Antibody changes against a Parasphingorhabdus carboxypeptidase-like regulatory domain

The site posed a problem of mixed chemistry: small hydrophobic side chains lay among acidic groups, a lysine and loop backbone, so a binder had to cover nonpolar surface without stranding polar atoms. The target was a carboxypeptidase-like regulatory domain-containing protein from Parasphingorhabdus sp., possibly just one domain of it, and the binder was an antibody Fv.

Target sequence: MNEPDLLIKGQVVGEDGHGIGQALVTVEGSVNFPEIAMITDDAGNFSVRLPLGDCTLQASAPDKRHGSLKICPRSGASFRIIVR

Starting design: VH: DVQLVESGGGLVQPGGSLRLSCTVSGITVSSNKFTWVRQAPGKGLEYIGYIRSSGSAYYADSVKGRFTISKDTSKNTVYLQMNSLRAEDTAVYYCARNIYFGNAPDLWGQGTLVTVSS VL: DIQMTQSPSTLSASVGDRVTITCQSSQNIYPSKLFSWYQQKPGKAPKLLIYWGKYLESGVPSRFSGSGSGTEFTLTISSLQPDDFATYYCAGLNENFLQTFGQGTKLEIK

Predicted starting complex, target first:
């Protein structure tokens, strides 16, 4: 619990660039990575506090489109996940 | 096609152990999440636990310490190791794929029967 | 430790009836949209009907609908068909990512 974490912001969008509301965003990392899940707002935005280190963001829309994005969290970063 | 096939069920004495297998085809065990659910004869569904793609597993209190979920990516198989079995563990055991960790298993196997009796 | 209580435990109904099954959780389902409904026929594995509270799984008829939030959730069948006689289970995921099932509702032909 002494490891710093970072506030990460992002948006889930479709291929047309529109934000996807009520999408589930989950985070997968190393074996010891904590379980993290959140729901996007109506515009597809989300935020989450993540430990330092590489992880993969996964997004699933209510219509079962999905996408993923491998990230390296850094201060002030913002990410877009495209679901298809 | 994606398929999950449970095997390894059978008759076992109380206090005994049994390993169930869930053989997966059409998707890889290394990149998917799986759940075990059981159903005692004439009873409802009972969640046992799940395993993440990373290999971390989570368990219901009723089986914690006695059951272990694991996987072998080279055989594309998920396992349920059951130790210290009791009569109340008698059930059909289902393996299921989760789209997301633990929230809605959408693809189920046909189940394998475990009977714990003298 | 979350408990899910379905009502009624058994429901007798006729083809064409509108039926409602209710599920009450002992704790909030967080997030509440991670709530689901399953249908099971004897000798078969459960079939997912409703996920995330209200969305229909592929191939599920539109006569099925789900609603609710917090600790109370409902499954409605708007016009009962012969294929709908089965046992129905609710399921929820709590804040510790543990899932539990309701005890089931057996829907029988009147």

All structures and changes in binding were computed, and none was checked by measurement. H: and L: mark the antibody's heavy and light chains, each numbered sequentially, and unprefixed residues belong to the target. Each trial was made on, and compared with, the working design, the best one so far.

The first trial, H:F101->W, changed a CDR-H3 residue that lay against T26, E35 and A37. It was predicted to be harmless. Tryptophan touched the same residues, so the larger ring apparently added little, and it was not kept.

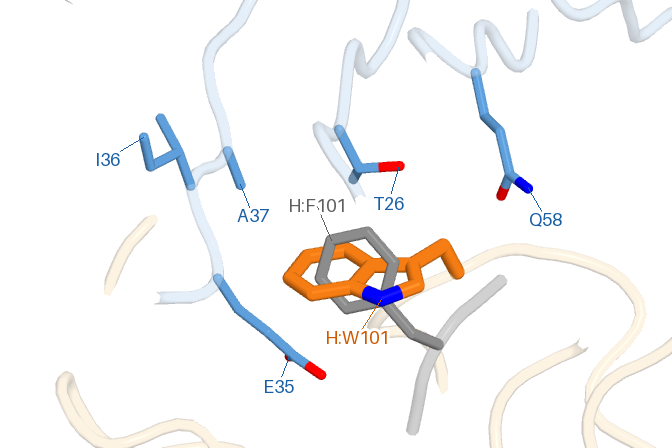
H:F101->W near T26, E35 and A37, with the old binder laid onto the new pose, the old side chain gray, the new one orange and target residues blue. These views use one predicted model apiece and draw its polar contacts as dashes; the text counts only contacts that most of the models share.

In H:S31->D/L:K33->M, the CDR-H1 serine had no steady target contact, while the CDR-L1 lysine touched Q22 and I39 and hydrogen-bonded to the Q22 backbone. The pair was predicted to improve binding and entered the working design. Methionine rested on L24 and I39, and aspartate made no steady contact. An uncharged chain plausibly suited that hydrophobic patch, but neither change was tested alone.

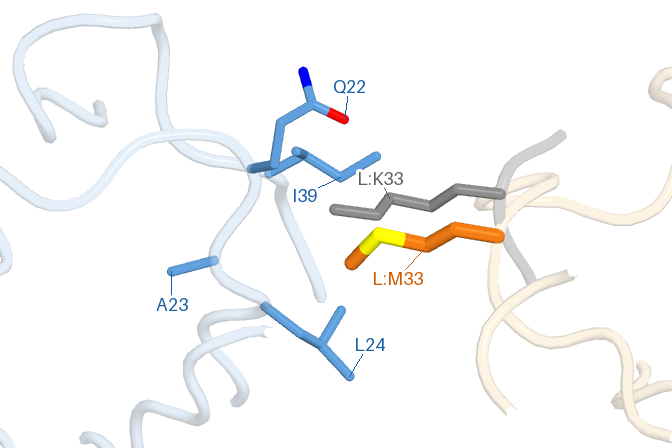
L:K33->M with Q22, L24 and I39.

L:W52->L replaced a CDR-L2 ring that covered L24, S60, A61 and P62. The variant was far less likely to bind, by the model, and was dropped. It could not be placed reliably on the target, perhaps because leucine was too small to span that surface.

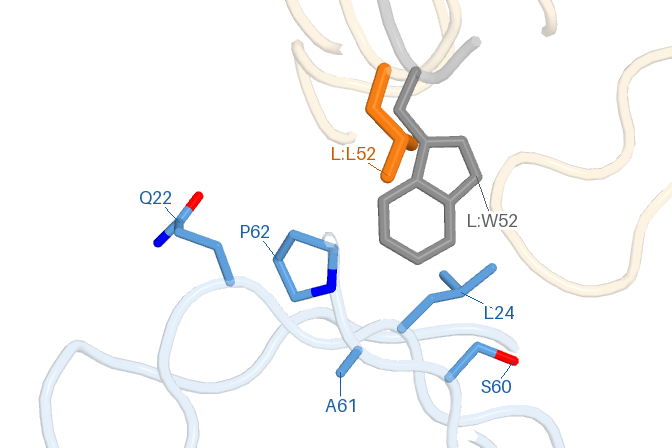
L:W52->L with L24, S60, A61 and P62.

H:S53->G/H:S54->N altered CDR-H2, where H:S53 hydrogen-bonded to E28 and H:S54 grazed E28 and G29. Binding was predicted to be about the same, and both serines stayed. Glycine had no steady contact and H:R52 no longer lay against E28, but asparagine bonded to the S30 backbone and H:S56 to that of V31. Gains and losses may have cancelled.

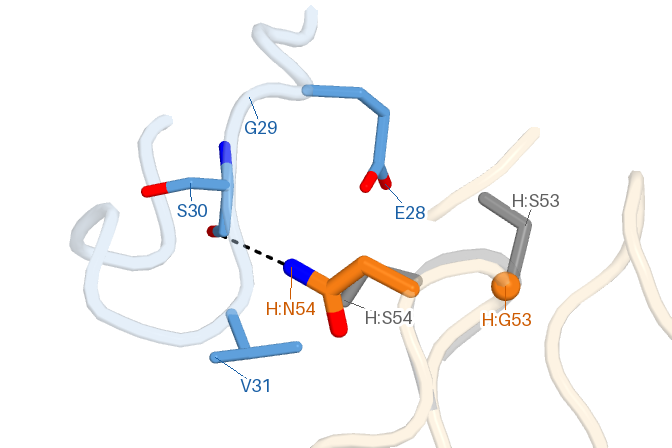
H:S53->G/H:S54->N with E28, G29, S30 and V31, the old binder laid onto the new pose.

L:Y51->K changed a framework tyrosine that hydrogen-bonded to the P62 backbone and lay against K64. This was predicted to be very harmful and was discarded. No dependable pose emerged. Lysine probably could not reproduce the tyrosine's fit, and it may also have repelled K64.

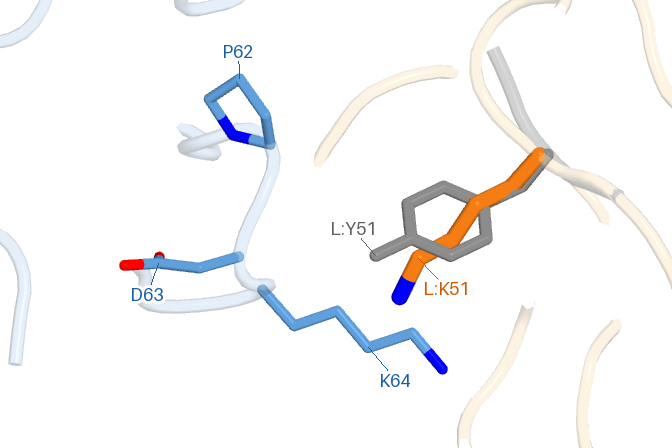
L:Y51->K with P62, D63 and K64, the variant laid onto the earlier design's pose.

L:P31->L replaced a CDR-L1 proline that touched I39. The change was predicted to be helpful and was carried forward. Leucine reached along A37, M38 and I39, and H:F101 gained contact with A37, although L:L34 left L24 and H:R52 lost a close contact with E28. Fuller cover of this hydrophobic strand was the likely benefit.

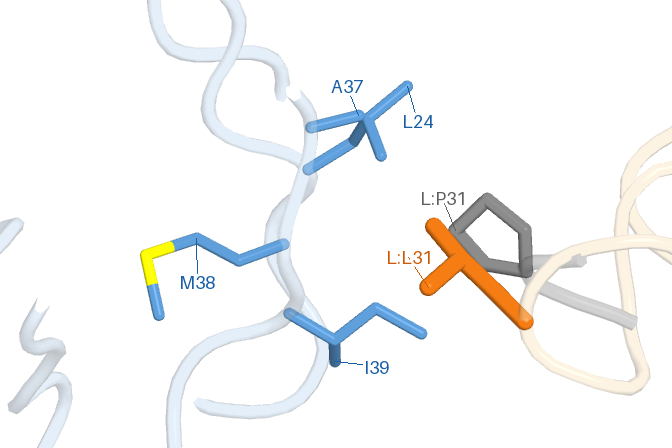
L:P31->L with A37, M38 and I39.

L:Y51->W put a larger ring in place of the tyrosine beside P62 and K64. It was predicted to impair binding and was not kept. Tryptophan touched both residues but made no hydrogen bond to P62. Contacts also shifted elsewhere, with H:K33 gaining a salt bridge to E35 and H:F101 leaving E35 and A37. The tyrosine hydroxyl seemed to matter.

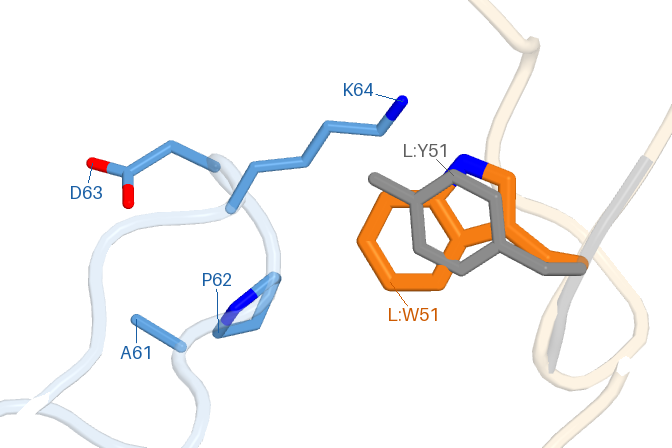
L:Y51->W with P62 and K64.

H:F101->H returned to the phenylalanine over T26, E35 and A37. Its predicted effect was neutral, and the working design stood. Histidine met K64 instead, while H:K33 and H:Y50 gained contacts with E35 and L:F97 with A37, possibly making up for the missing phenyl ring.

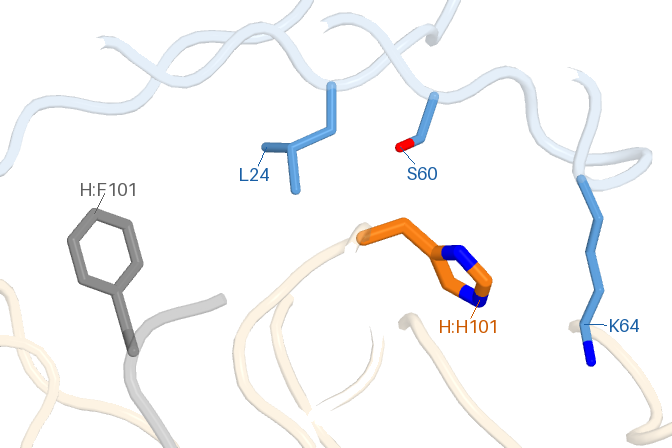
H:F101->H with L24, S60 and K64, the old binder laid onto the new pose.

L:E57->D shortened the CDR-L2 acid that formed a salt bridge with K64. The variant was about as likely to bind, by the model, and glutamate stayed. Aspartate kept the bridge, presumably because the flexible lysine could reach either acid.

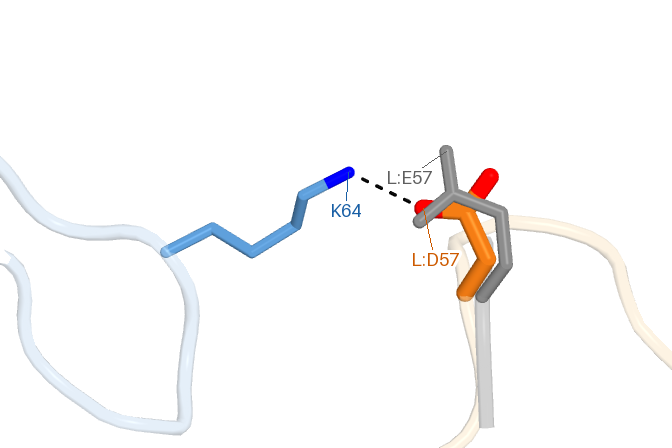
L:E57->D with K64.

H:F101->Q swapped the ring touching T26, E35 and A37 for an amide. It was predicted to be harmless but was not adopted. Glutamine kept contact only with T26, which suggested that the ring's other contacts contributed little.

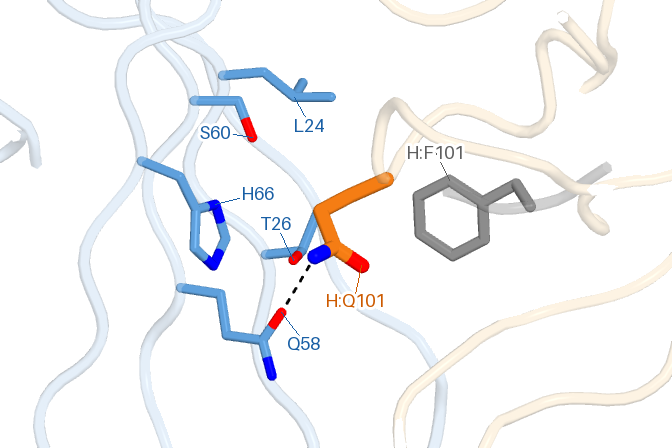
H:F101->Q with T26, Q58 and S60, the old binder laid onto the new pose.

H:S54->N, now alone, changed a serine that brushed the stretch from E28 to V31. Predicted binding hardly moved, and serine was retained. The new residue touched E28 and S30 and hydrogen-bonded to the backbone from E28 to S30, while H:S53 lost its bond to E28. Such bonds may gain little when they merely replace bonds to water.

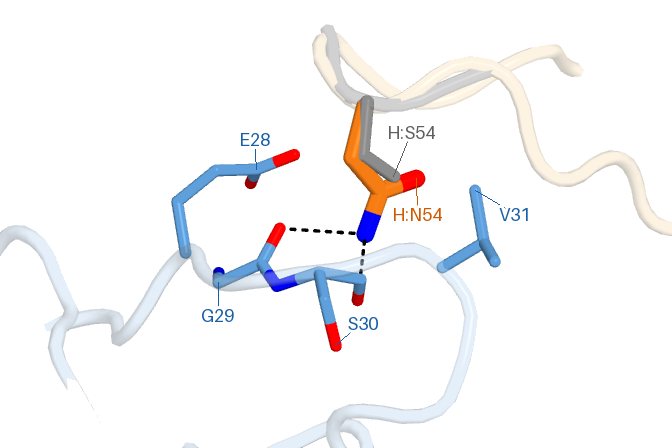
H:S54->N with E28, G29, S30 and V31.

H:S54->K/L:L31->R placed positive charges at that lightly engaged serine and at the leucine covering A37, M38 and I39. The pair was predicted to be harmful and was dropped. Lysine only skimmed the loop, arginine touched just I39, and H:R52 lost its salt bridge to E28. Reduced hydrophobic cover was a plausible cause, though the two changes were not separated.

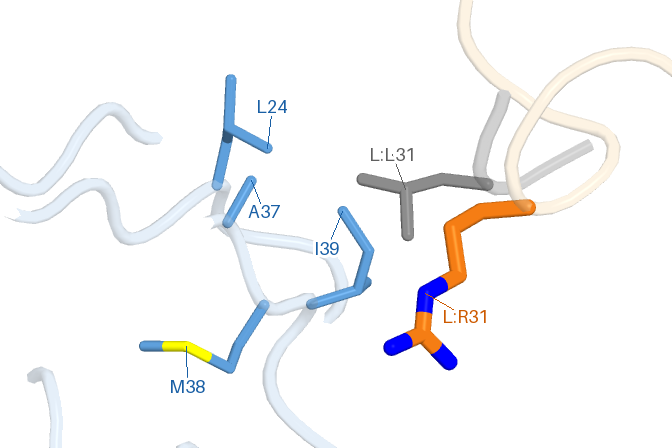
L:L31->R with A37, M38 and I39.

H:S56->A removed a CDR-H2 hydroxyl from a residue hydrogen-bonded to the V31 backbone. This variant was more likely to bind, by the model, and became the working design. Alanine sat against V31, H:K33 formed a salt bridge with E35, H:Y50 closed on E35 and H:Y100 reached H66, while H:F101 left T26, E35 and A37. A methyl group may have suited the valine better, or the wider shift may have been responsible.

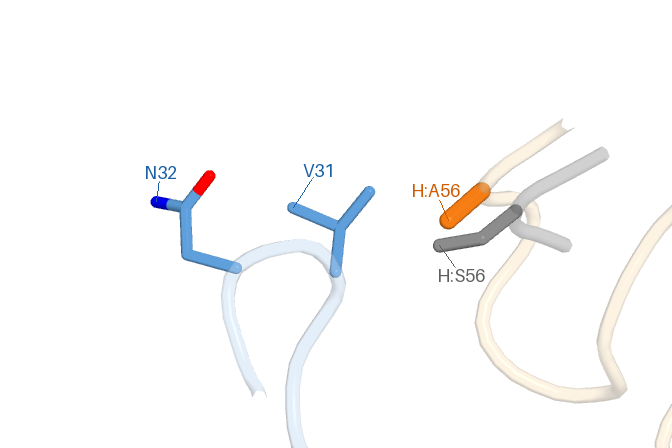
H:S56->A with V31 and N32.

L:Y51->W was tried on this updated design, where tyrosine still bonded to the P62 backbone and touched K64. It was predicted to impair binding severely and was discarded. Tryptophan again touched both without the hydrogen bond, while L:Y30 gained A37 and L:F97 lost I36. As with lysine, losing the tyrosine's particular shape and hydroxyl probably caused the damage.

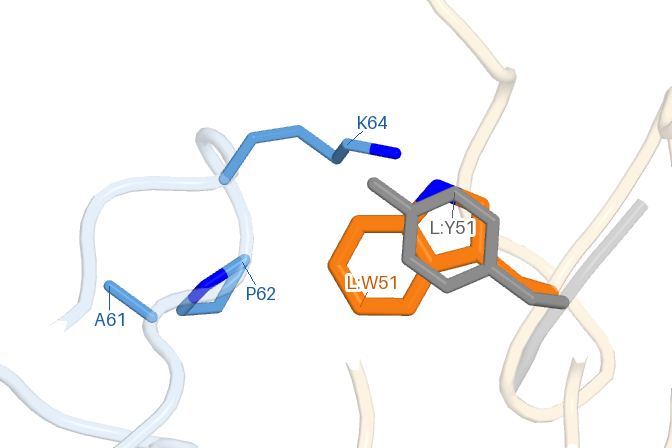
L:Y51->W with A61, P62 and K64.

L:Y55->L replaced a CDR-L2 tyrosine resting on P62. The model made this variant far less likely to bind, and tyrosine stayed. Leucine still touched P62, but H:Y50 lost close contact with E35, H:Y100 with H66 and H:F101 with K64. Aromatic rings stack well on proline, and this one may have helped seat the whole antibody.

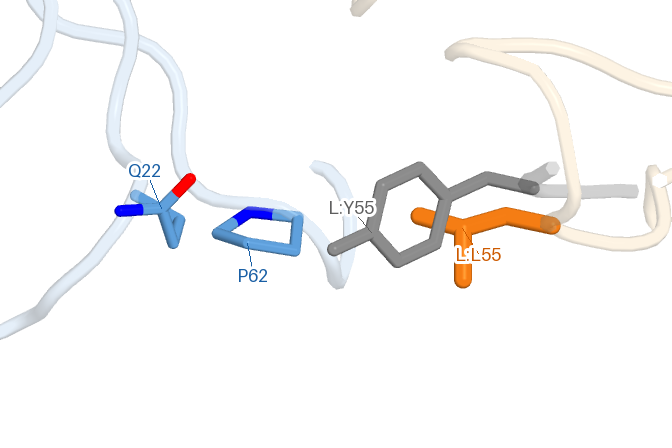
L:Y55->L with Q22 and P62.

H:S53->P changed the serine hydrogen-bonded to E28. It was predicted to improve binding and joined the working design. Proline lay against E28 without that bond. Since the earlier glycine variant had also given up the bond without a net gain, proline's ring contact or its stiffening of the loop was the likelier explanation.

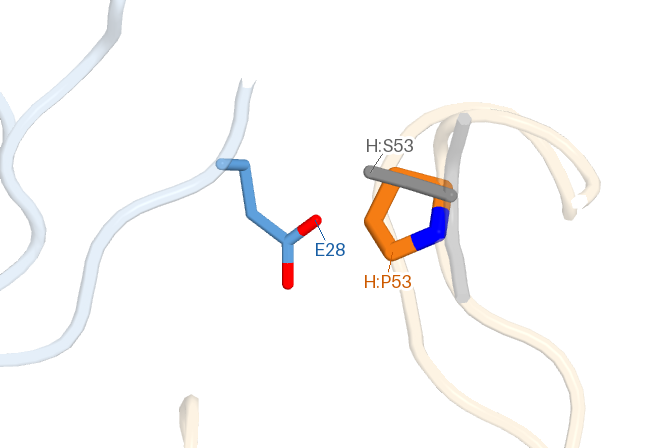
H:S53->P with E28.

H:F101->H was repeated, with the phenylalanine now touching Q58. The change was predicted to be harmless and was not taken up. Histidine again met K64, and H:S54 gained contact with V31. The position still appeared tolerant.

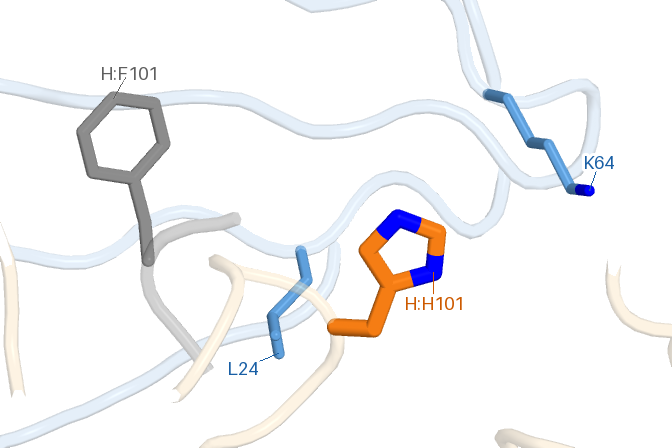
H:F101->H with L24 and K64.

The best design overall carried H:S31->D/H:S53->P/H:S56->A/L:P31->L/L:K33->M. It was far more likely to bind than the starting design, by the model, though its interface was predicted with only moderate confidence.

Final design: VH: DVQLVESGGGLVQPGGSLRLSCTVSGITVSDNKFTWVRQAPGKGLEYIGYIRPSGAAYYADSVKGRFTISKDTSKNTVYLQMNSLRAEDTAVYYCARNIYFGNAPDLWGQGTLVTVSS VL: DIQMTQSPSTLSASVGDRVTITCQSSQNIYLSMLFSWYQQKPGKAPKLLIYWGKYLESGVPSRFSGSGSGTEFTLTISSLQPDDFATYYCAGLNENFLQTFGQGTKLEIK

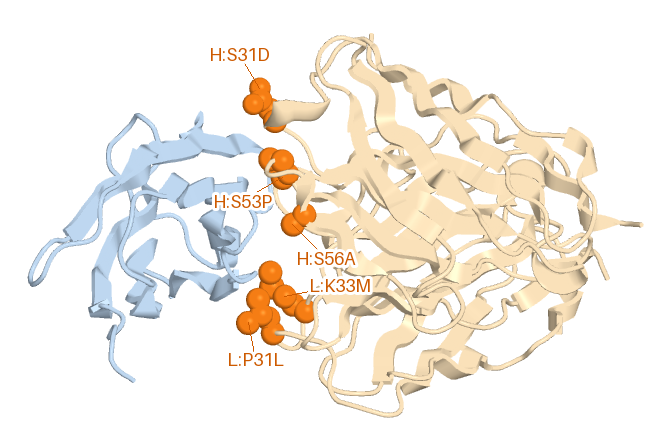
The whole final complex, with the target pale blue, the binder pale orange and side chains that differ from the start as orange spheres.

The predictions favored aromatic side chains around P62: L:Y51 with its backbone hydrogen bond, L:W52 spanning L24 and S60 to P62, and L:Y55 against the proline. They favored leucine at L:31 over A37 to I39, proline at H:53 beside E28 and alanine at H:56 against V31. Methionine at L:33 beside I39 was supported only together with H:D31. In the final model, H:K33 and H:R52 paired with E28 and E35, H:Y50 and L:F97 also met E35, and H:Y100 bonded to S60, but these were never varied. Either acid served at L:57 opposite K64, H:101 accepted varied side chains, and extra hydrogen bonds from H:54 brought no predicted gain. The changes to avoid, by the model, were leucine at L:52 or L:55, lysine or tryptophan at L:51, and the combination of positive charges at H:54 and L:31.